Substitutions in a minibinder against an Okeania DUF4101 protein

A tryptophan, its broad ring carried on a helix, is the landmark of this site on a DUF4101 domain-containing protein from Okeania. Lysines share the helical side of the site, and the neighbouring strands display tyrosines and glutamates. The starting binder was a 68-residue minibinder with two helices. All structures and binding effects described here came from computation, and none was measured.

The target, possibly a single domain of the full protein: MVPVNDAPRLIGFSNADSSILTSESAVKVVRDWLEIKGEVLGSPPNRQLLSEYTVGAYYDKTWGTIDWLIKNRAYYTYDKPSVELVGNFQLSGKLATIDVQVYEFTTLHYIAGGTYPEPSSGIYRFTLEFSNGKWKIAKTTRLD

The starting binder: QRRRRSLRGLSEEEREALMEMLDEAFDRLYAKVLRIFRRHGVSPEEQRRVMDDLNKFAARFMARLQGI

Predicted structure:
Amino acid sequence: MVPVNDAPRLIGFSNADSSILTSESAVKVVRDWLEIKGEVLGSPPNRQLLSEYTVGAYYDKTWGTIDWLIKNRAYYTYDKPSVELVGNFQLSGKLATIDVQVYEFTTLHYIAGGTYPEPSSGIYRFTLEFSNGKWKIAKTTRLD
Amino acid sequence: QRRRRSLRGLSEEEREALMEMLDEAFDRLYAKVLRIFRRHGVSPEEQRRVMDDLNKFAARFMARLQGI
Repeated sequence: MVPVNDAPRLIGFSNADSSILTSESAVKVVRDWLEIKGEVLGSPPNRQLLSEYTVGAYYDKTWGTIDWLIKNRAYYTYDKPSVELVGNFQLSGKLATIDVQVYEFTTLHYIAGGTYPEPSSGIYRFTLEFSNGKWKIAKTTRLD
Repeated sequence: QRRRRSLRGLSEEEREALMEMLDEAFDRLYAKVLRIFRRHGVSPEEQRRVMDDLNKFAARFMARLQGI
């Protein structure tokens, strides 16, 4: 099936400088990542997709989580993620931060058997970095 | 002089080092538990119950280290 229409915007006048970010689009960056994270940390894992959404310390941490999952023959599934703006959006060049309330229901599955739900809820500061033409998750800090 | 009170005060490097240390500790614990099961002839049902408890503990800890 053909994926979502990715037709380019109007020439030269809209998103030629894709480093521009608003609080609403920053929340979308976070939400998009949380919605795709199950494909990254699933079975099989997807390190290429990880690199498309993440960078820096968050990339390194999540790469390590993939290593642990592979070693332990385990994977994550996620359902019902939600992201709500809390505030404190800041943008400086190619770096941004935003505070969001996140809810997600995480389950660890061992391939040999056993499932272990670990739901997550909290307020997080996401640090975003513009890299390779896209805003990516660079760091997360739990605030509450 | 103040001390750290929670895992939230760790740097990313400290968190990664802790994750590696705990993963190695879990490996050693699992190996010792399996050896005990073999030595004492623990039933498959009791083995499964104990391994589920260990897996649940490990899953909770790894979820905390990954965070969001």

Each design was made from the working design, meaning the best so far, and compared with it. Substitutions always refer to the binder.

The first design carried Ala59Pro, in the second helix, where the alanine lay against the target's Leu108 and Tyr116. It scored far below the working design, and no reliable binding pose emerged. Proline lacks the backbone NH that a helix needs for hydrogen bonding, so it probably distorted this stretch.

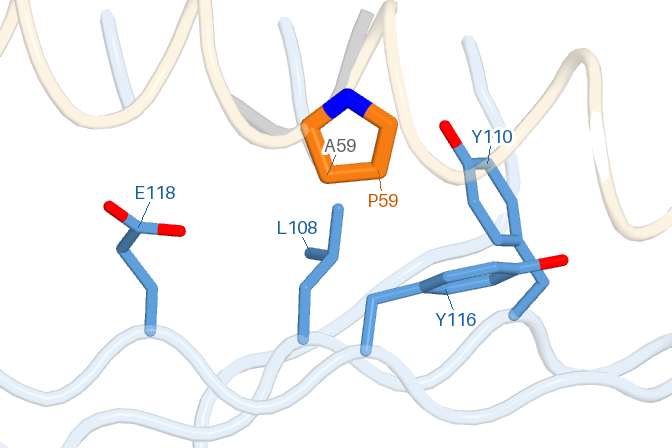
Ala59Pro near target Leu108 and Tyr116, with the old side chain gray, the new one orange and target residues blue. These views use one predicted model apiece and draw its polar contacts as dashes; the text counts only contacts that most of the models share.

Glu12Gln changed a first-helix residue that rested on the target's Ala57. The score was essentially unchanged, and the substitution was not kept. The glutamine only grazed target Ala57, Asp60 and Lys61, suggesting that the charge contributed little in this pose.

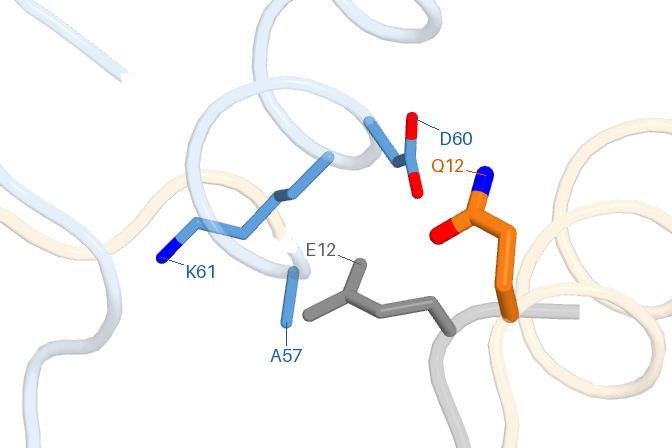
Glu12Gln near target Ala57, Asp60 and Lys61, with the old binder laid onto the new pose.

In Ala63Pro, the residue replaced was a second-helix alanine touching the target's Glu118. A much weaker binder was predicted. The model could not place it with confidence, and disruption of the helix was again the likely cause.

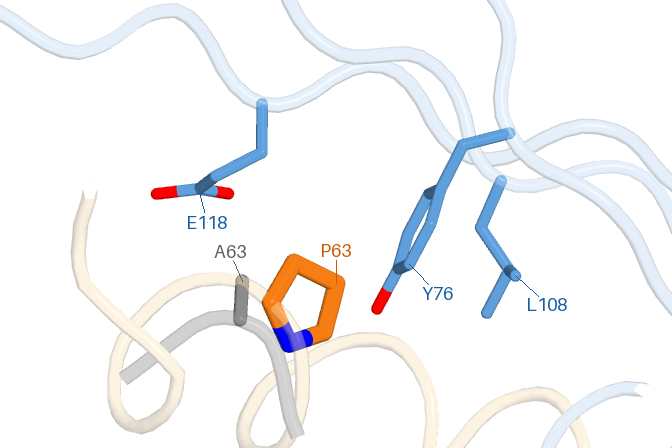
Ala63Pro with target Tyr76, Leu108 and Glu118.

Arg8Lys altered the loop before the first helix, where the arginine hydrogen-bonded to the backbone of target Asp144. This design scored level with the working design and was set aside. The lysine found no lasting contact, so that hydrogen bond was apparently dispensable.

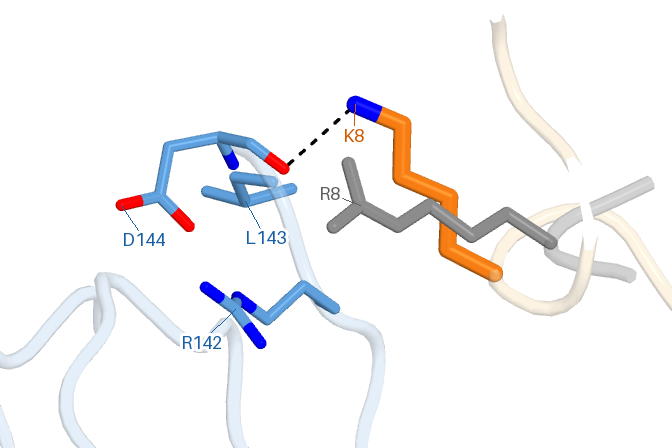
Arg8Lys beside target Arg142, Leu143 and Asp144.

Gln66Trp came at the end of the second helix. The glutamine hydrogen-bonded to the target's Thr62 and Thr65, packed against the latter, and bonded through its backbone to target Lys61. The design fell far below the working design, with no dependable pose. Tryptophan is bulky and cannot both donate and accept hydrogen bonds as an amide does, which probably made it a poor match for the threonines.

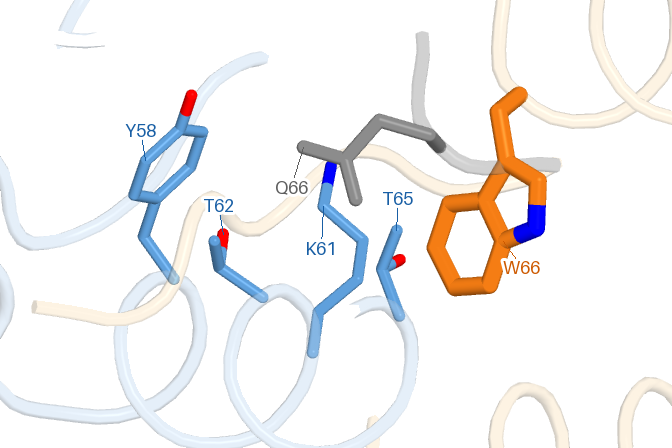
Gln66Trp among target Tyr58, Lys61, Thr62 and Thr65, with the variant laid onto the earlier pose.

Arg8Tyr+Lys56Ser replaced the arginine bonded to target Asp144 and a second-helix lysine lying on target Tyr116. The result was expected to be a weaker binder. Tyr8 made no persistent contact, Ser56 still touched the tyrosine, and the binder's Arg15 moved against the like-charged target Lys61. Less coverage of the ring or charge repulsion may have mattered, but the two substitutions could not be judged separately.

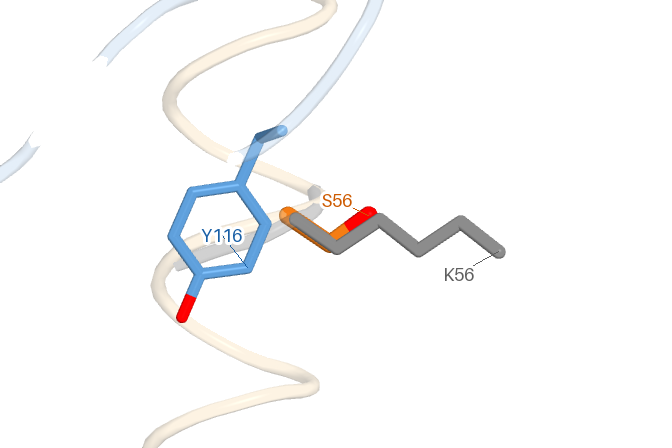
Lys56Ser beside target Tyr116.

Arg60Glu reversed a second-helix charge that formed a salt bridge with the target's Glu118. It scored far lower, and its placement became uncertain. Swapping an attractive pair for two neighbouring carboxylates was a plausible explanation.

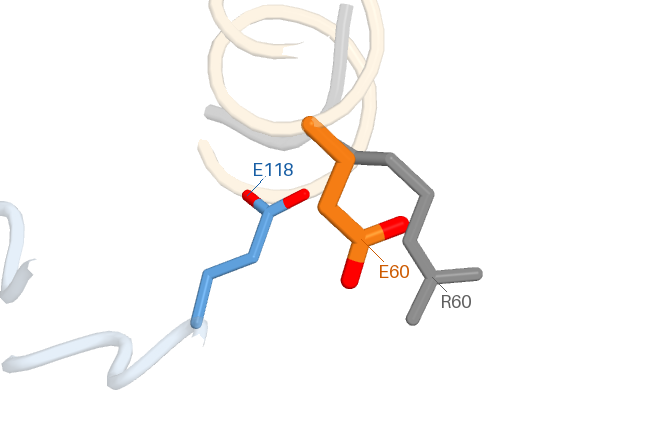
Arg60Glu beside target Glu118.

Asn55Leu changed a second-helix residue nestled against target Tyr110 and Tyr116. Predicted binding stayed about the same, so the asparagine remained. Leucine touched both rings and made a backbone hydrogen bond to Tyr110, while binder Arg15 met target Lys61. Tyrosine has both a nonpolar face and a polar hydroxyl, which may be why either neighbour served.

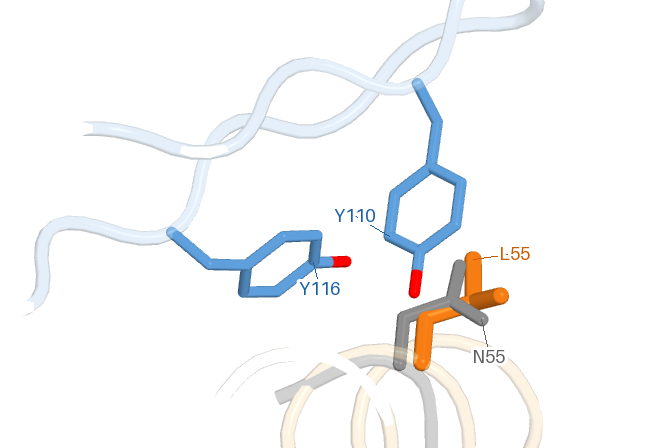
Asn55Leu with target Tyr110 and Tyr116.

With Met62Trp, the position changed was a second-helix methionine lying on the target's Trp68. The design scored below the working design and gave no trustworthy pose. A flexible methionine can mould itself to an aromatic ring, whereas a rigid indole may not have fitted.

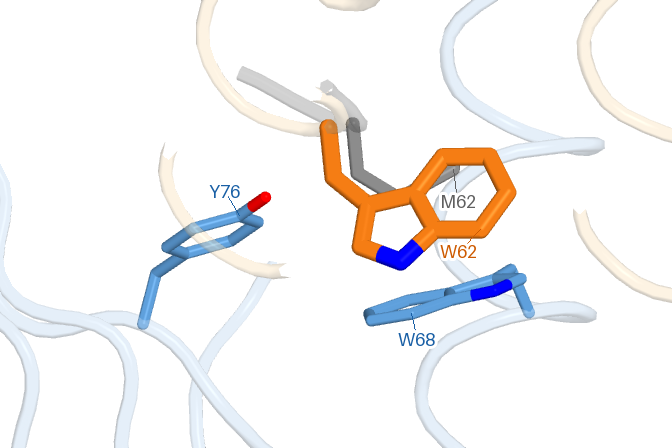
Met62Trp with target Trp68 and Tyr76.

Met19Gln replaced a first-helix residue resting over target Gly64. The score hardly moved, and the methionine stayed. Glutamine hydrogen-bonded to that glycine's backbone, and binder Arg15 again touched target Lys61. Glycine leaves its backbone accessible, so a polar contact may simply have stood in for a nonpolar one.

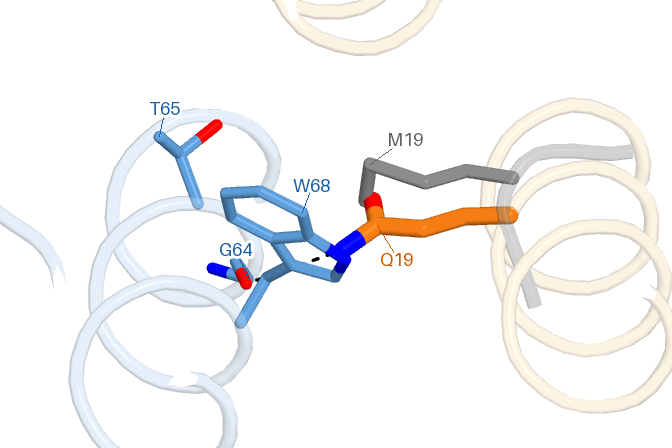
Met19Gln near target Gly64, Thr65 and Trp68.

Glu16Asp+Arg60Val shortened a first-helix glutamate that had no stable contact and replaced the arginine paired with target Glu118. This was expected to be a far weaker binder, and no convincing complex was found. Loss of the salt bridge would agree with Arg60Glu, although a contribution from Asp16 could not be excluded.

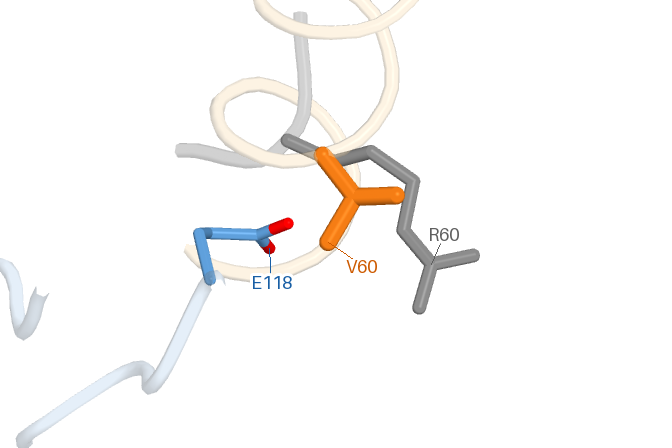
Arg60Val beside target Glu118, with the variant laid onto the earlier pose.

Asp52Gly+Ala59Val changed two second-helix residues: the aspartate hydrogen-bonded to target Tyr116 and the alanine against target Leu108 and Tyr116. The pair scored far below the working design and left the pose unresolved. Glycine cannot make that side-chain bond and loosens helices, while branched valine may have crowded the alanine's space. Either or both could have been responsible.

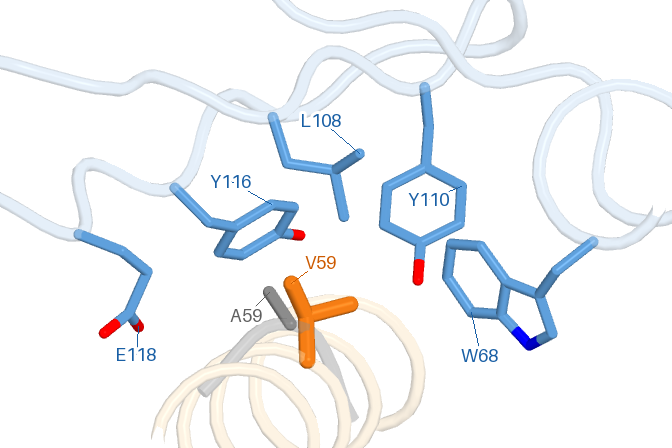
Ala59Val among target Leu108, Tyr110 and Tyr116, with the variant laid onto the earlier pose.

Glu16Val returned to the first-helix glutamate that lacked a steady partner. It scored above the working design and took its place. Valine packed against target Lys61, and binder Glu12 now formed a salt bridge with that lysine and touched both it and target Tyr58, although binder Asp23 lost its hydrogen bond to target Trp68. A lysine offers a nonpolar stalk as well as a charged tip, and the gain probably came from engaging both.

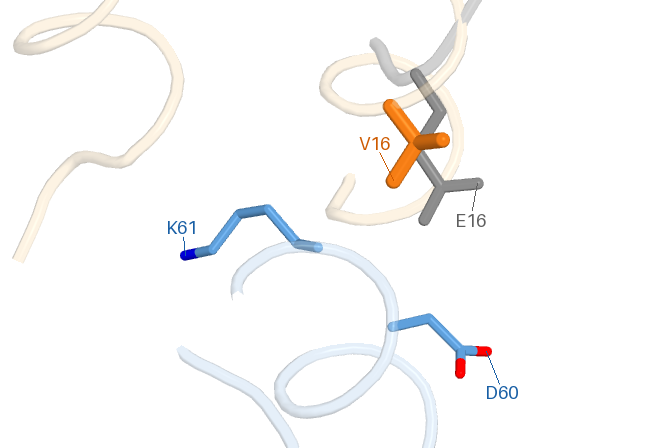
Glu16Val near target Asp60 and Lys61.

Ala63Ile revisited the alanine that touched target Glu118 and, in this working design, made a backbone hydrogen bond to target Tyr76. A stronger binder was predicted, and the substitution was carried forward with Val16. Isoleucine packed against target Tyr76, Thr106 and Glu118, while binder Met19 lost contact with target Thr65. The larger side chain seemed to fill space that alanine had left empty, without proline's cost to the helix.

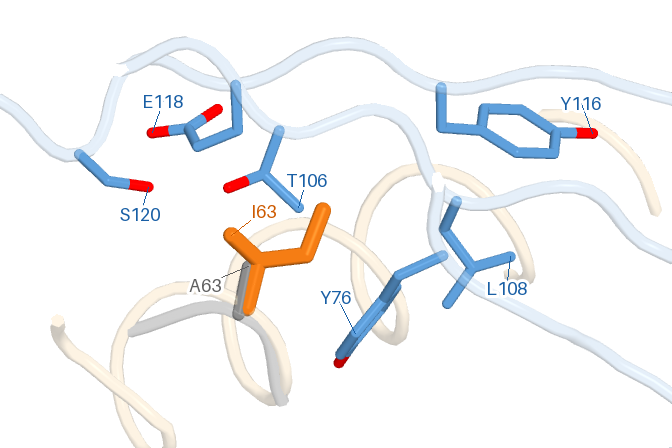
Ala63Ile with target Tyr76, Thr106 and Glu118.

Ala58Glu changed a second-helix alanine that only brushed target Tyr110. The two designs scored about alike, and the alanine was retained. Glutamate reached target Trp68, and binder Met62 and Gln66 gained contacts with target Tyr76 and Leu41, respectively. However, binder Glu12 left target Lys139, and Gln66 lost its bond to target Thr62, so gains and losses may have cancelled.

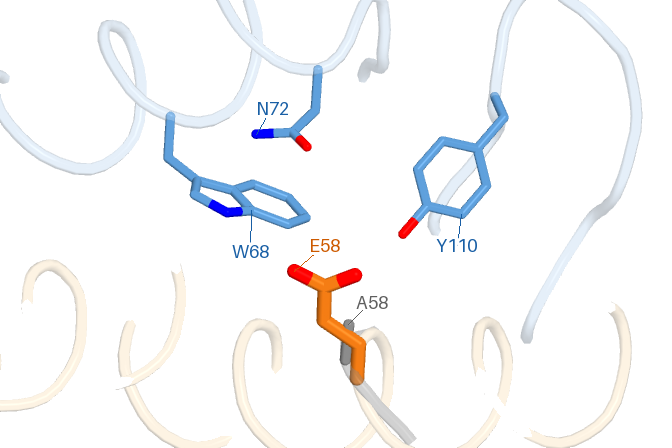
Ala58Glu near target Trp68, Asn72 and Tyr110.

Arg8Met+Ile68Pro changed loops at both ends of the binder. Arg8 now lay against the like-charged target Arg142. The terminal Ile68 packed among target Leu34, Val102, Glu104, Tyr124, Phe126 and Thr140, with its backbone bonded to target Lys37 and Tyr58. The combination scored higher and became the working design.

Met8 kept the contact with target Arg142 without the repulsion. Pro68 held the backbone bonds and the packing against target Val102, Tyr124 and Phe126. Nearby, binder Gln66 gained contact with target Leu41 and a bond to target Tyr58, and binder Gly67 bonded to target Lys37. Outside a helix, proline's rigidity may have steadied the tail, but neither substitution was tested alone, so the credit belonged to the pair.

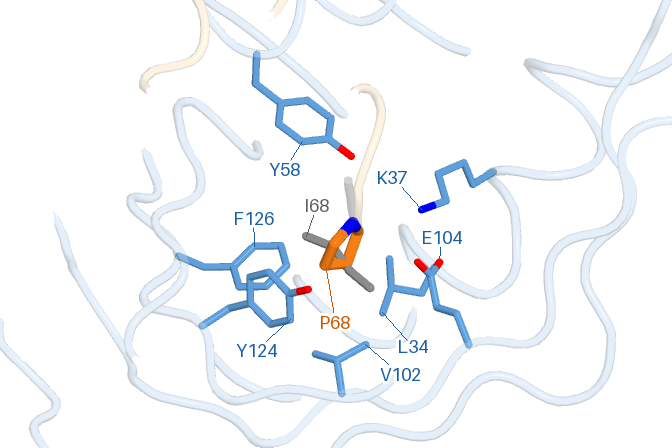
Ile68Pro among target Lys37, Tyr58, Val102, Tyr124 and Phe126.

Pro68Arg replaced that terminal proline, seated against target Val102, Tyr124 and Phe126. The design was expected to bind more weakly. Arginine kept those contacts and added a salt bridge to target Glu104 and hydrogen bonds to target Ser120 and Tyr124. Yet it sat near the positive target Lys37, and binder Gln66 lost its bond to target Tyr58. Repulsion and the cost of placing a charge in a largely nonpolar pocket probably outweighed the new bonds.

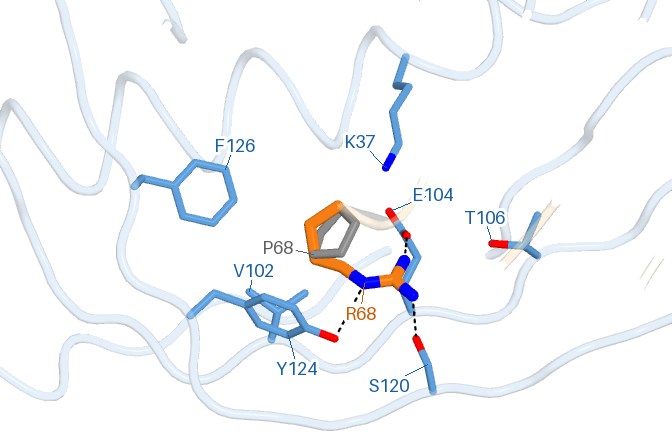
Pro68Arg among target Lys37, Glu104, Ser120, Tyr124 and Phe126.

Glu12Arg reversed the charge of a residue now paired with target Lys61, hydrogen-bonded to target Thr140 and packed against target Ala57, Tyr58 and Lys139. It scored far below the working design. Arginine paired with target Asp60 instead, and binder Val16 and Gln66 both lost their packing against target Lys61. A positive charge presumably could not stay between the lysines. The harmless Glu12Gln had been a milder change, made before this network formed.

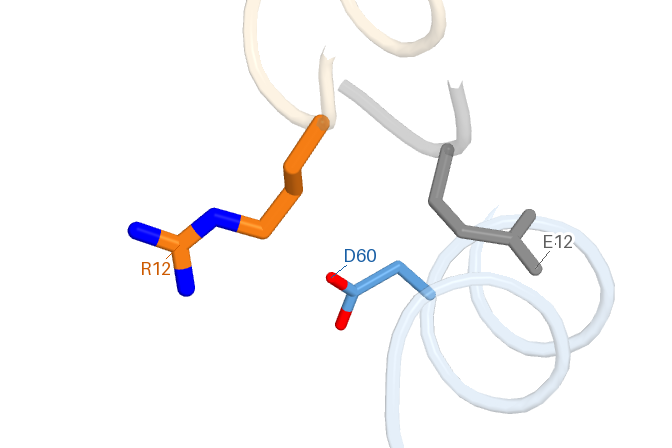
Glu12Arg beside target Asp60, with the old binder laid onto the new pose.

The best design overall therefore carried Arg8Met+Glu16Val+Ala63Ile+Ile68Pro. It scored far above the starting binder, and its interface was predicted with confidence.

Its sequence: QRRRRSLMGLSEEERVALMEMLDEAFDRLYAKVLRIFRRHGVSPEEQRRVMDDLNKFAARFMIRLQGP

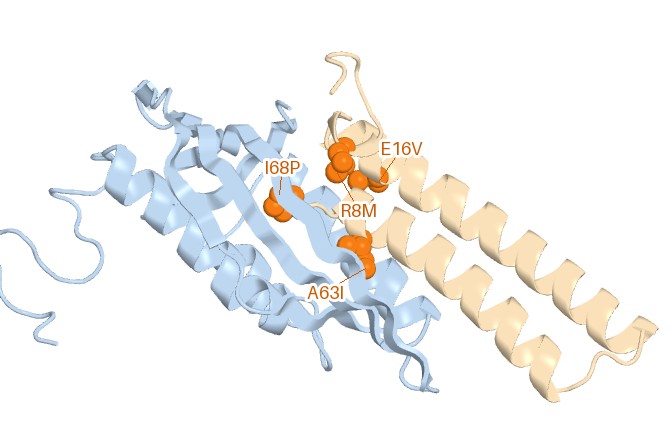
The final complex, with the target pale blue, the binder pale orange and the side chains that differ from the start as orange spheres.

Along the binder's first helix, the predictions favored complementing the target's Lys61 with an acid at position 12 and a small nonpolar side chain at 16. Binder Asp23 and Asp27 paired with target Lys71, though neither was varied. On the second helix, they favored a flexible methionine at 62 against target Trp68, a positive residue at 60 for target Glu118, a larger nonpolar residue at 63 beside target Tyr76 and Thr106, and glutamine at 66 for target Thr62 and Thr65. Alanine at 59, with Asp52 and Lys56 around target Tyr116, appeared worth keeping, although part of that evidence came from paired substitutions.

At the tail, the predictions favored a nonpolar residue at 68 against target Val102, Tyr124 and Phe126, its backbone bonded to target Lys37 and Tyr58. Positions 8, 19, 55 and 58 tolerated some change. What they disfavored was proline within the second helix, tryptophan at 62 or 66, and charges facing their like: an acid at 60, or arginine at 12 or 68.